# Mutations in a minibinder against a GIY-YIG nuclease family protein

The starting design was a helical minibinder of 92 residues, set against a GIY-YIG nuclease family protein from Planctomycetota. All structures and effects described here were predicted rather than measured, and real binding may differ.

Target: MFIQTESKAQGWRAVAILEGRGECLLYVGRSSTHVRGEYLEAYAELLEDDEKEACTAIHLQQWQGTPDAGRWQTKNELRVPERAKLARVA

Starting design: SLSRSLIVRMVERAARMIREEFRDLGVSEEDSDRFLKKFVEKGIAAFESEELAEEFQSFVKEGMDELVEKYGEERLGELGAYVIIRAAALVQ

Predicted structure:
Amino acid sequence: MFIQTESKAQGWRAVAILEGRGECLLYVGRSSTHVRGEYLEAYAELLEDDEKEACTAIHLQQWQGTPDAGRWQTKNELRVPERAKLARVA
Amino acid sequence: SLSRSLIVRMVERAARMIREEFRDLGVSEEDSDRFLKKFVEKGIAAFESEELAEEFQSFVKEGMDELVEKYGEERLGELGAYVIIRAAALVQ
């Protein structure tokens, strides 16, 4: 008889690396595809202008281990949006 | 270190997302409110020390275990594991 449920959950996250400040969670999803589709909205809604200026990278990470005992492993880097100066002048 | 303002925004956003998932799976608003009020309070406090981060993660595990027992493993088991992982995502 096997324990059937604990290891089936998958977690993926996007974290913004904010120079001089630390790592900021943007989004957690069940698949890398989900995180890739949603992290830009989170970036726009969560971070203020100075935090976006501090952002040097966004990492796509996967949870490794059981829900109680694991760690995040970086699998790829995601595009950091470029700030459009002209679009912000109105 | 992350500013308190950003920490509050991170934790509150996580709580809103969890509430939507609870609603989708039929968790009552009363149970959702009870859990998420403490989730936000303890999640913000978790950034103050490792001890408080451990208390937050323990709270989330215990709270989700209670909800999974009430609503059933088949309905909430996967979400329960995922919410525990989300708590780790906030503080690690």
């Amino acid at each position: 008889m096997f324990i059937q449920t604990e290891s089936k959950a998958q977690g993926w996250r996007a974290v913004a690396i904010l120079e001089g400040r630390g790592e900021c969670l943007l989004y957690v999803g069940r698949s890398s595809t989900h995180v890739r589709g949603e992290y830009l909205e989170a970036y726009a809604e969560l971070l203020e202008d100075d935090e976006k200026e501090a952002c040097t990278a966004i990492h796509l990470q996967q949870w490794q281990g059981t829900p109680d005992a694991g760690r995040w492993q970086t699998k790829n880097e995601l595009r950091v949006p470029e700030r459009a100066k002209l679009a912000r002048v109105a | 270190s992350l500013s308190r303002s950003l920490i509050v925004r991170m934790v509150e956003r996580a709580a809103r997302m969890i509430r939507e998932e609870f609603r989708d799976l039929g968790v009552s608003e009363e149970d959702s409110d009870r859990f998420l009020k403490k989730f936000v309070e303890k999640g913000i406090a978790a950034f103050e020390s490792e001890e408080l981060a451990e208390e937050f993660q323990s709270f989330v595990k215990e709270g989700m275990d209670e909800l999974v027992e009430k609503y059933g493993e088949e309905r909430l088991g996967e979400l329960g594991a995922y919410v525990i992982i989300r708590a780790a995502a906030l503080v690690q």

The binder's N-terminal loop made backbone hydrogen bonds with target R21. Helix 1 laid L6 and M10 on a hydrophobic patch formed by target C24, L25, L46 and L47, while its arginines paired with nearby glutamates. Helix 4 ran from target R30 past V28 to W63, P67 and W72. Each variant was made from the working design, the best one so far, and compared with it.

## S1W and L2N

In the S1W and L2N variant, the binder's predicted hold on the target was much weaker. W1 kept the backbone bond to target R21, but N2 gave up leucine's bond to R21 and its packing against G22 and E23, bonding to the E23 backbone instead. Binder R9 also lost its salt bridge with target E48.

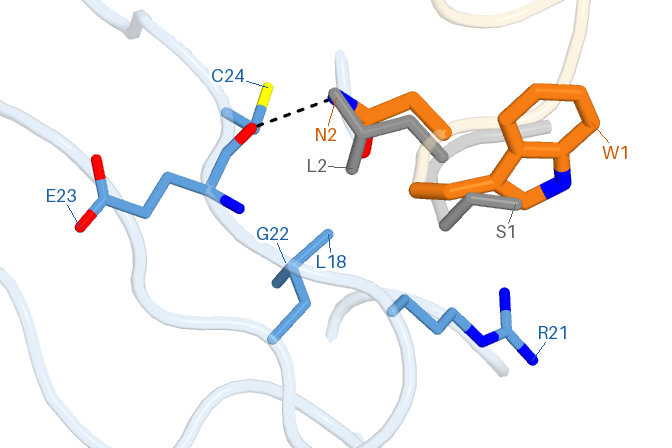
S1W and L2N near target R21, G22 and E23, with old side chains gray, new ones orange and target residues blue. Each close-up shows one of several predicted models, with close polar atoms joined by dashes; the text counts only contacts that most of the models share.

## L6Y and Q92F

L6Y with Q92F was predicted to reduce affinity sharply. Y6 bonded to the backbone of target L25 but lost L47 and E51, and binder L2 came away from the target. At the C-terminus, F92, like the glutamine before it, only grazed the surface.

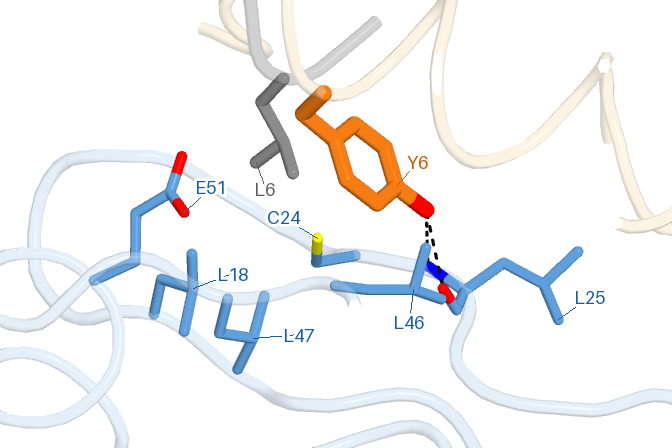
L6Y among target C24, L25, L46 and L47.

## L6V

Here L6V greatly lowered computed binding. Leucine had rested against target C24, L46, L47 and E51, which valine hardly reached, and binder L2 lost its bond to target R21. The shorter side chain probably left the patch underfilled.

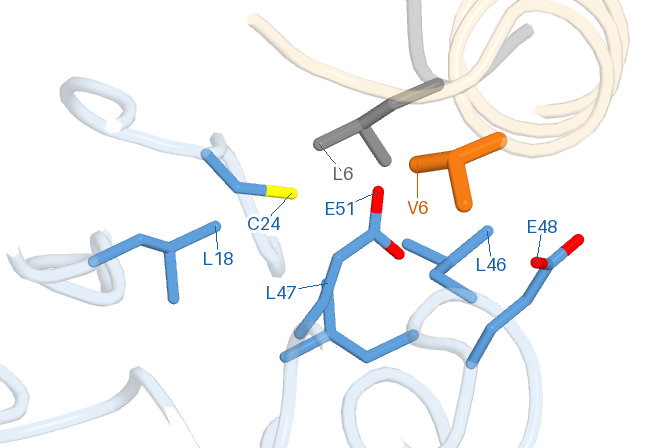
L6V among target C24, L46, L47 and E51.

## S3K

With S3K, the modelled hold was essentially unchanged. This loop serine had only brushed target E51, and lysine found no lasting partner despite the nearby negative charge. The mutation was not kept.

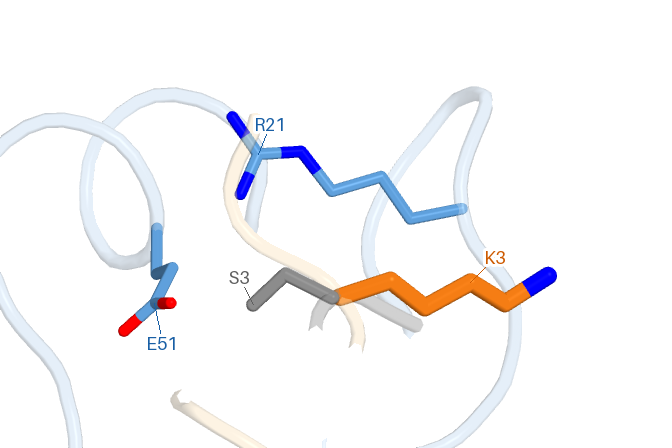
S3K with target R21 and E51.

## A81V and A89W

A81V with A89W was predicted to preserve affinity. On helix 4, V81 settled against target P67, while W89 stayed on L25 and W72 and traded a backbone bond to target R13 for packing. The pose shifted and binder L90 left target L25, so gains and losses may have cancelled. Neither mutation was kept.

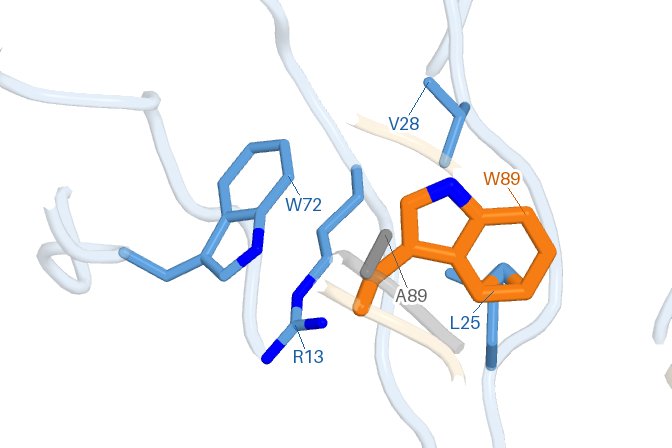
A89W beside target R13, L25 and W72.

## L90Y

L90Y kept predicted binding about steady. Near the end of helix 4, tyrosine lost leucine's contact with target L25. The binder shifted, losing the salt bridge from E78 to target R30 and gaining one from K61 to target D68, perhaps an even exchange. The working design retained leucine.

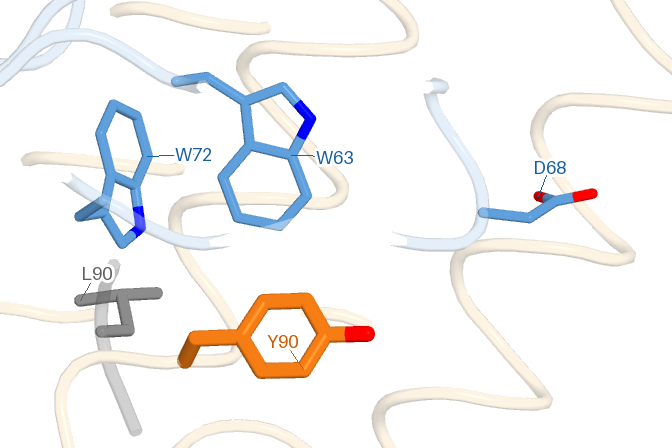
L90Y near target W63, D68 and W72, with the old binder laid onto the new pose.

## L6N and A81Y

In the L6N and A81Y variant, the expected hold was far weaker. N6 offered a hydrogen bond to target E51 in place of leucine's packing, and binder M10 lost target L46. Y81 made only glancing contacts, as alanine had. A polar amide probably suited the hydrophobic patch poorly, though its effect was not isolated.

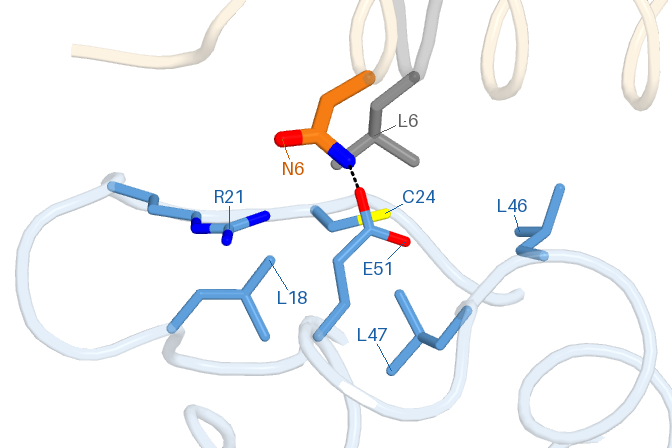
L6N among target C24, L46, L47 and E51.

## R13F and L90W

R13F with L90W was predicted to leave affinity about the same. Binder position 13, on helix 1, exchanged its salt bridge with target E45 for packing against Y27 and L46, while W90 remained on target L25. In the shifted pose, binder L6 and M10 lost target L46, which may have offset the ring's gains. The pair was not carried forward.

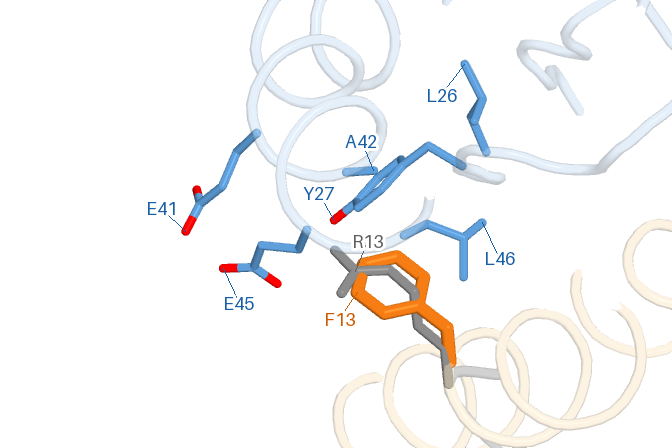
R13F beside target Y27, A42, E45 and L46.

## A89Y

Here A89Y held computed binding roughly level. Tyrosine lay against target R13, V15, L25 and W72, but the pose moved and alanine's backbone bond to R13 disappeared. Again a large ring fitted without evident benefit, and it was not kept.

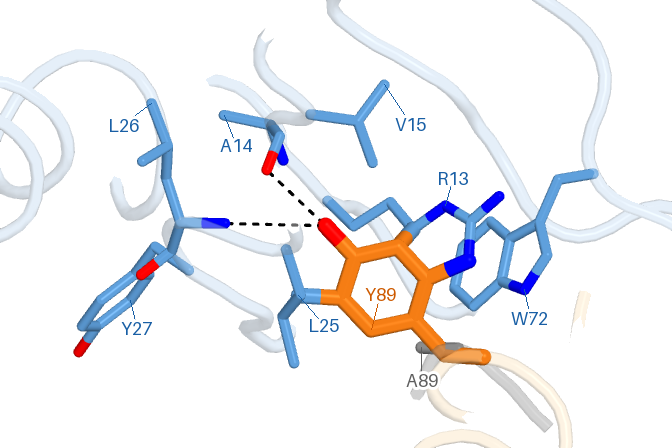
A89Y beside target R13, V15, L25 and W72.

## M10I and Y82K

With M10I and Y82K, the predicted hold weakened greatly. I10 kept target C24 but lost L25 and L46. On helix 4, Y82 had covered target V28, G29 and R30 and bonded to the V28 backbone, whereas lysine made no stable contact. The pose shifted, and either loss could have driven the decline.

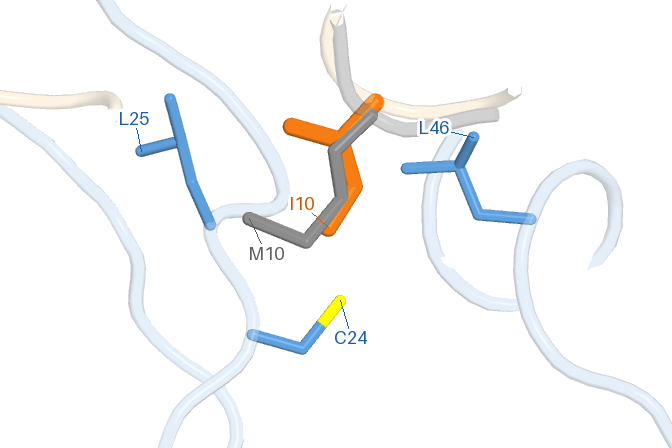
M10I with target C24, L25 and L46.

## L2P and K37E

L2P with K37E was predicted to cut affinity severely. Binder positions 1 and 2 both lost their backbone bonds to target R21, while position 37, on helix 2, had no firm target contact before or after. Proline lacks an amide hydrogen and restricts the backbone, making it a plausible, unproven cause.

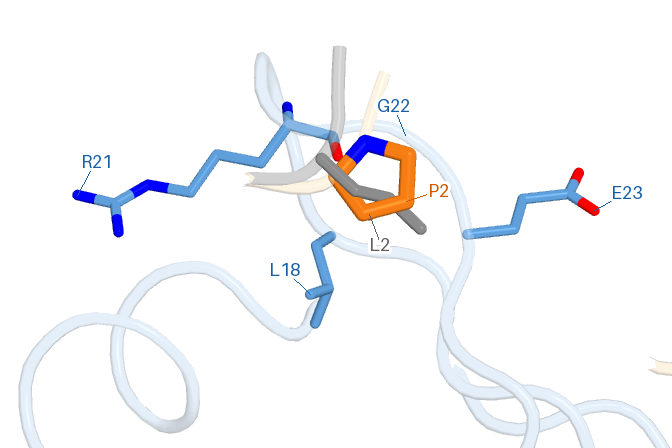
L2P beside target R21, G22 and E23.

## L90A

L90A kept modelled binding about steady. Alanine gave up the contact with target L25, suggesting that leucine had contributed little there. The working design stayed as it was.

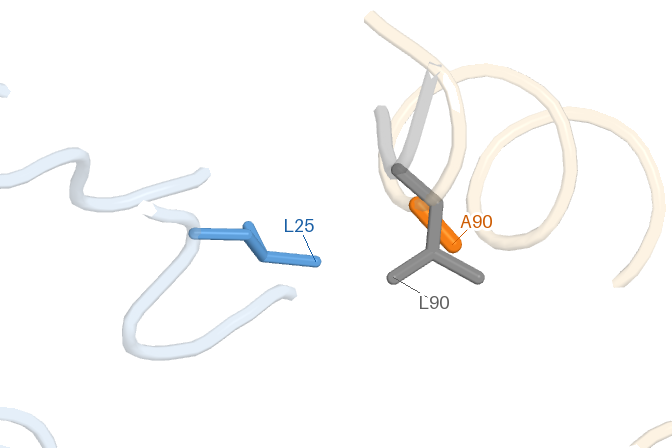
L90A with target L25.

## M10Y

In the M10Y variant, the computed hold was much weaker. Tyrosine retained target L25 but lost C24 and L46, and the binder shifted. A rigid ring apparently could not follow the surface that flexible methionine had spanned.

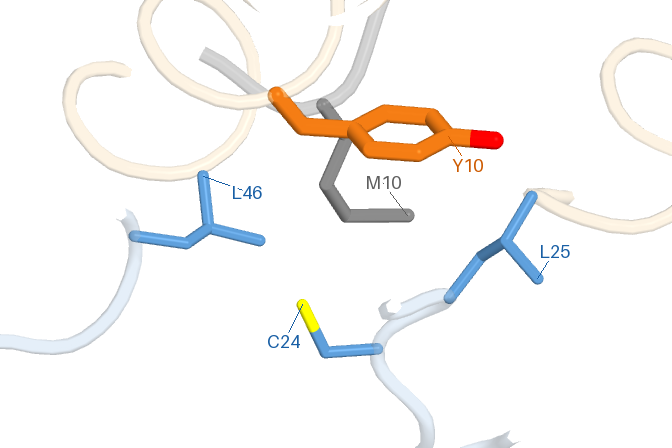
M10Y with target C24, L25 and L46.

## R86M

R86M was predicted to enhance affinity greatly. On helix 4, arginine had hydrogen-bonded to the backbone of target V28. Methionine packed against that valine instead, and binder I85 gained target A9. Burying a charge is costly, so a nonpolar side chain probably suited this site better. This variant became the working design.

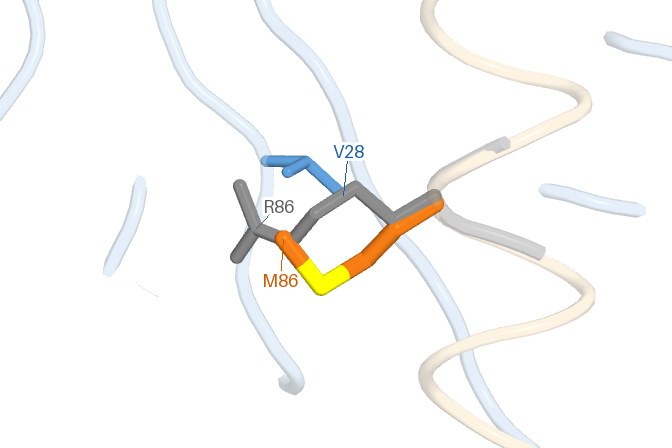
R86M beside target V28.

## E78D and Y82E

Here E78D with Y82E sharply lowered predicted binding. E82 formed a salt bridge with target R30 but lost tyrosine's packing and hydrogen bonds at V28 and G29. Binder E21 and the shortened D78 no longer paired with R30, so the new charge seemed to replace existing salt bridges while sacrificing the ring's contacts.

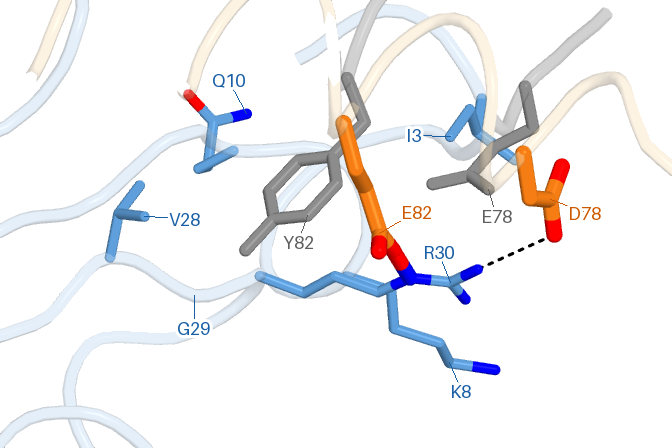
E78D and Y82E near target V28, G29 and R30.

## L6M

With L6M, the modelled hold was far weaker. Methionine kept target C24 and E51 and reached L18, but left L46 and L47. Binder A89 also lost target L25 and V28. Together with L6V, this suggested that the site needed leucine's shape as well as its hydrophobicity.

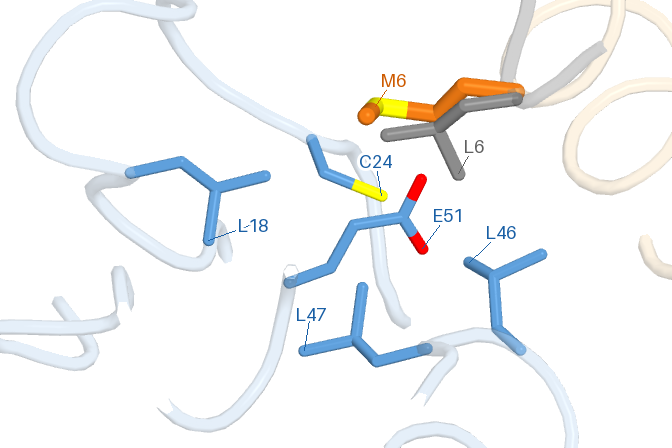
L6M among target L18, C24, L46, L47 and E51.

## A14V and D65E

A14V with D65E was predicted to enhance affinity, and both were kept. Neither original residue had a lasting target contact. V14, on helix 1, now just brushed target L25, while E65, on helix 3, still had none. Binder M17 gained target V28 and binder K61 formed a salt bridge with target D68, although binder Y82 lost some contact. These changes did not clearly explain the gain or assign it to either mutation.

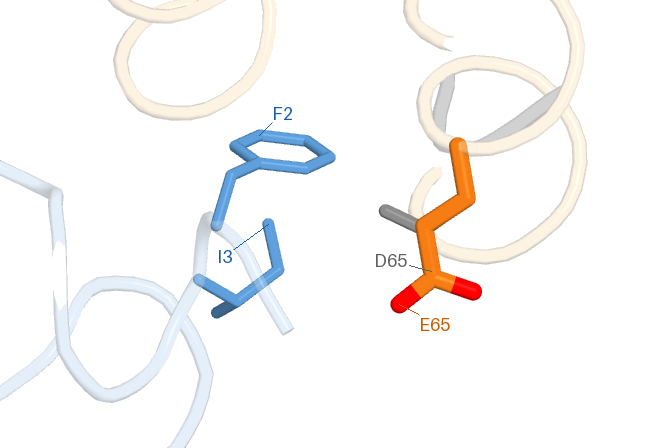
D65E with target F2 and I3.

## The final design

The best design carried A14V, D65E and R86M, and its predicted binding was far stronger than that of the start.

Final design: SLSRSLIVRMVERVARMIREEFRDLGVSEEDSDRFLKKFVEKGIAAFESEELAEEFQSFVKEGMEELVEKYGEERLGELGAYVIIMAAALVQ

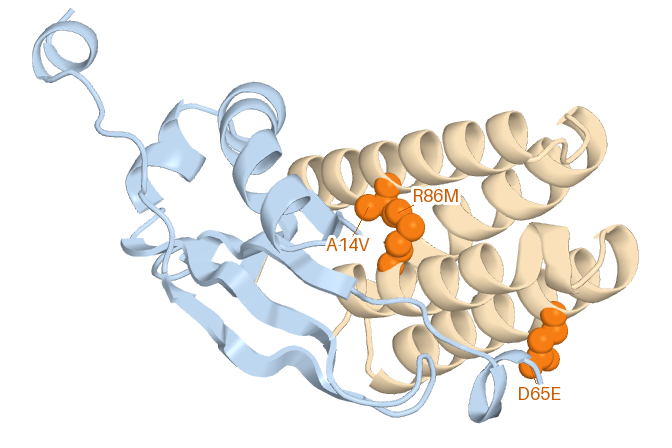
The final complex, with the target pale blue, the binder pale orange and the side chains of A14V, D65E and R86M as orange spheres.

## What this target wanted from a binder

The predictions favored closely fitted hydrophobic side chains on the patch around target C24 and L46: leucine at binder position 6 and methionine at 10. Every variant that replaced either fared much worse. Near target V28, they favored methionine over arginine at 86, the clearest single gain. Paired mutations also supported tyrosine at 82, leucine at 2 with its backbone bonded to target R21, and V14 together with E65.

In the best model, binder I85 lay against target W63, P67 and W72, binder R9 and R13 met target glutamates, and binder E21 and E78 met target R30, though none was tested alone. Extra bulk at binder positions 89 and 90 brought no predicted benefit. The changes to avoid were those that reshaped positions 6 and 10, loosened the N-terminal loop or put a charge in place of the ring at 82.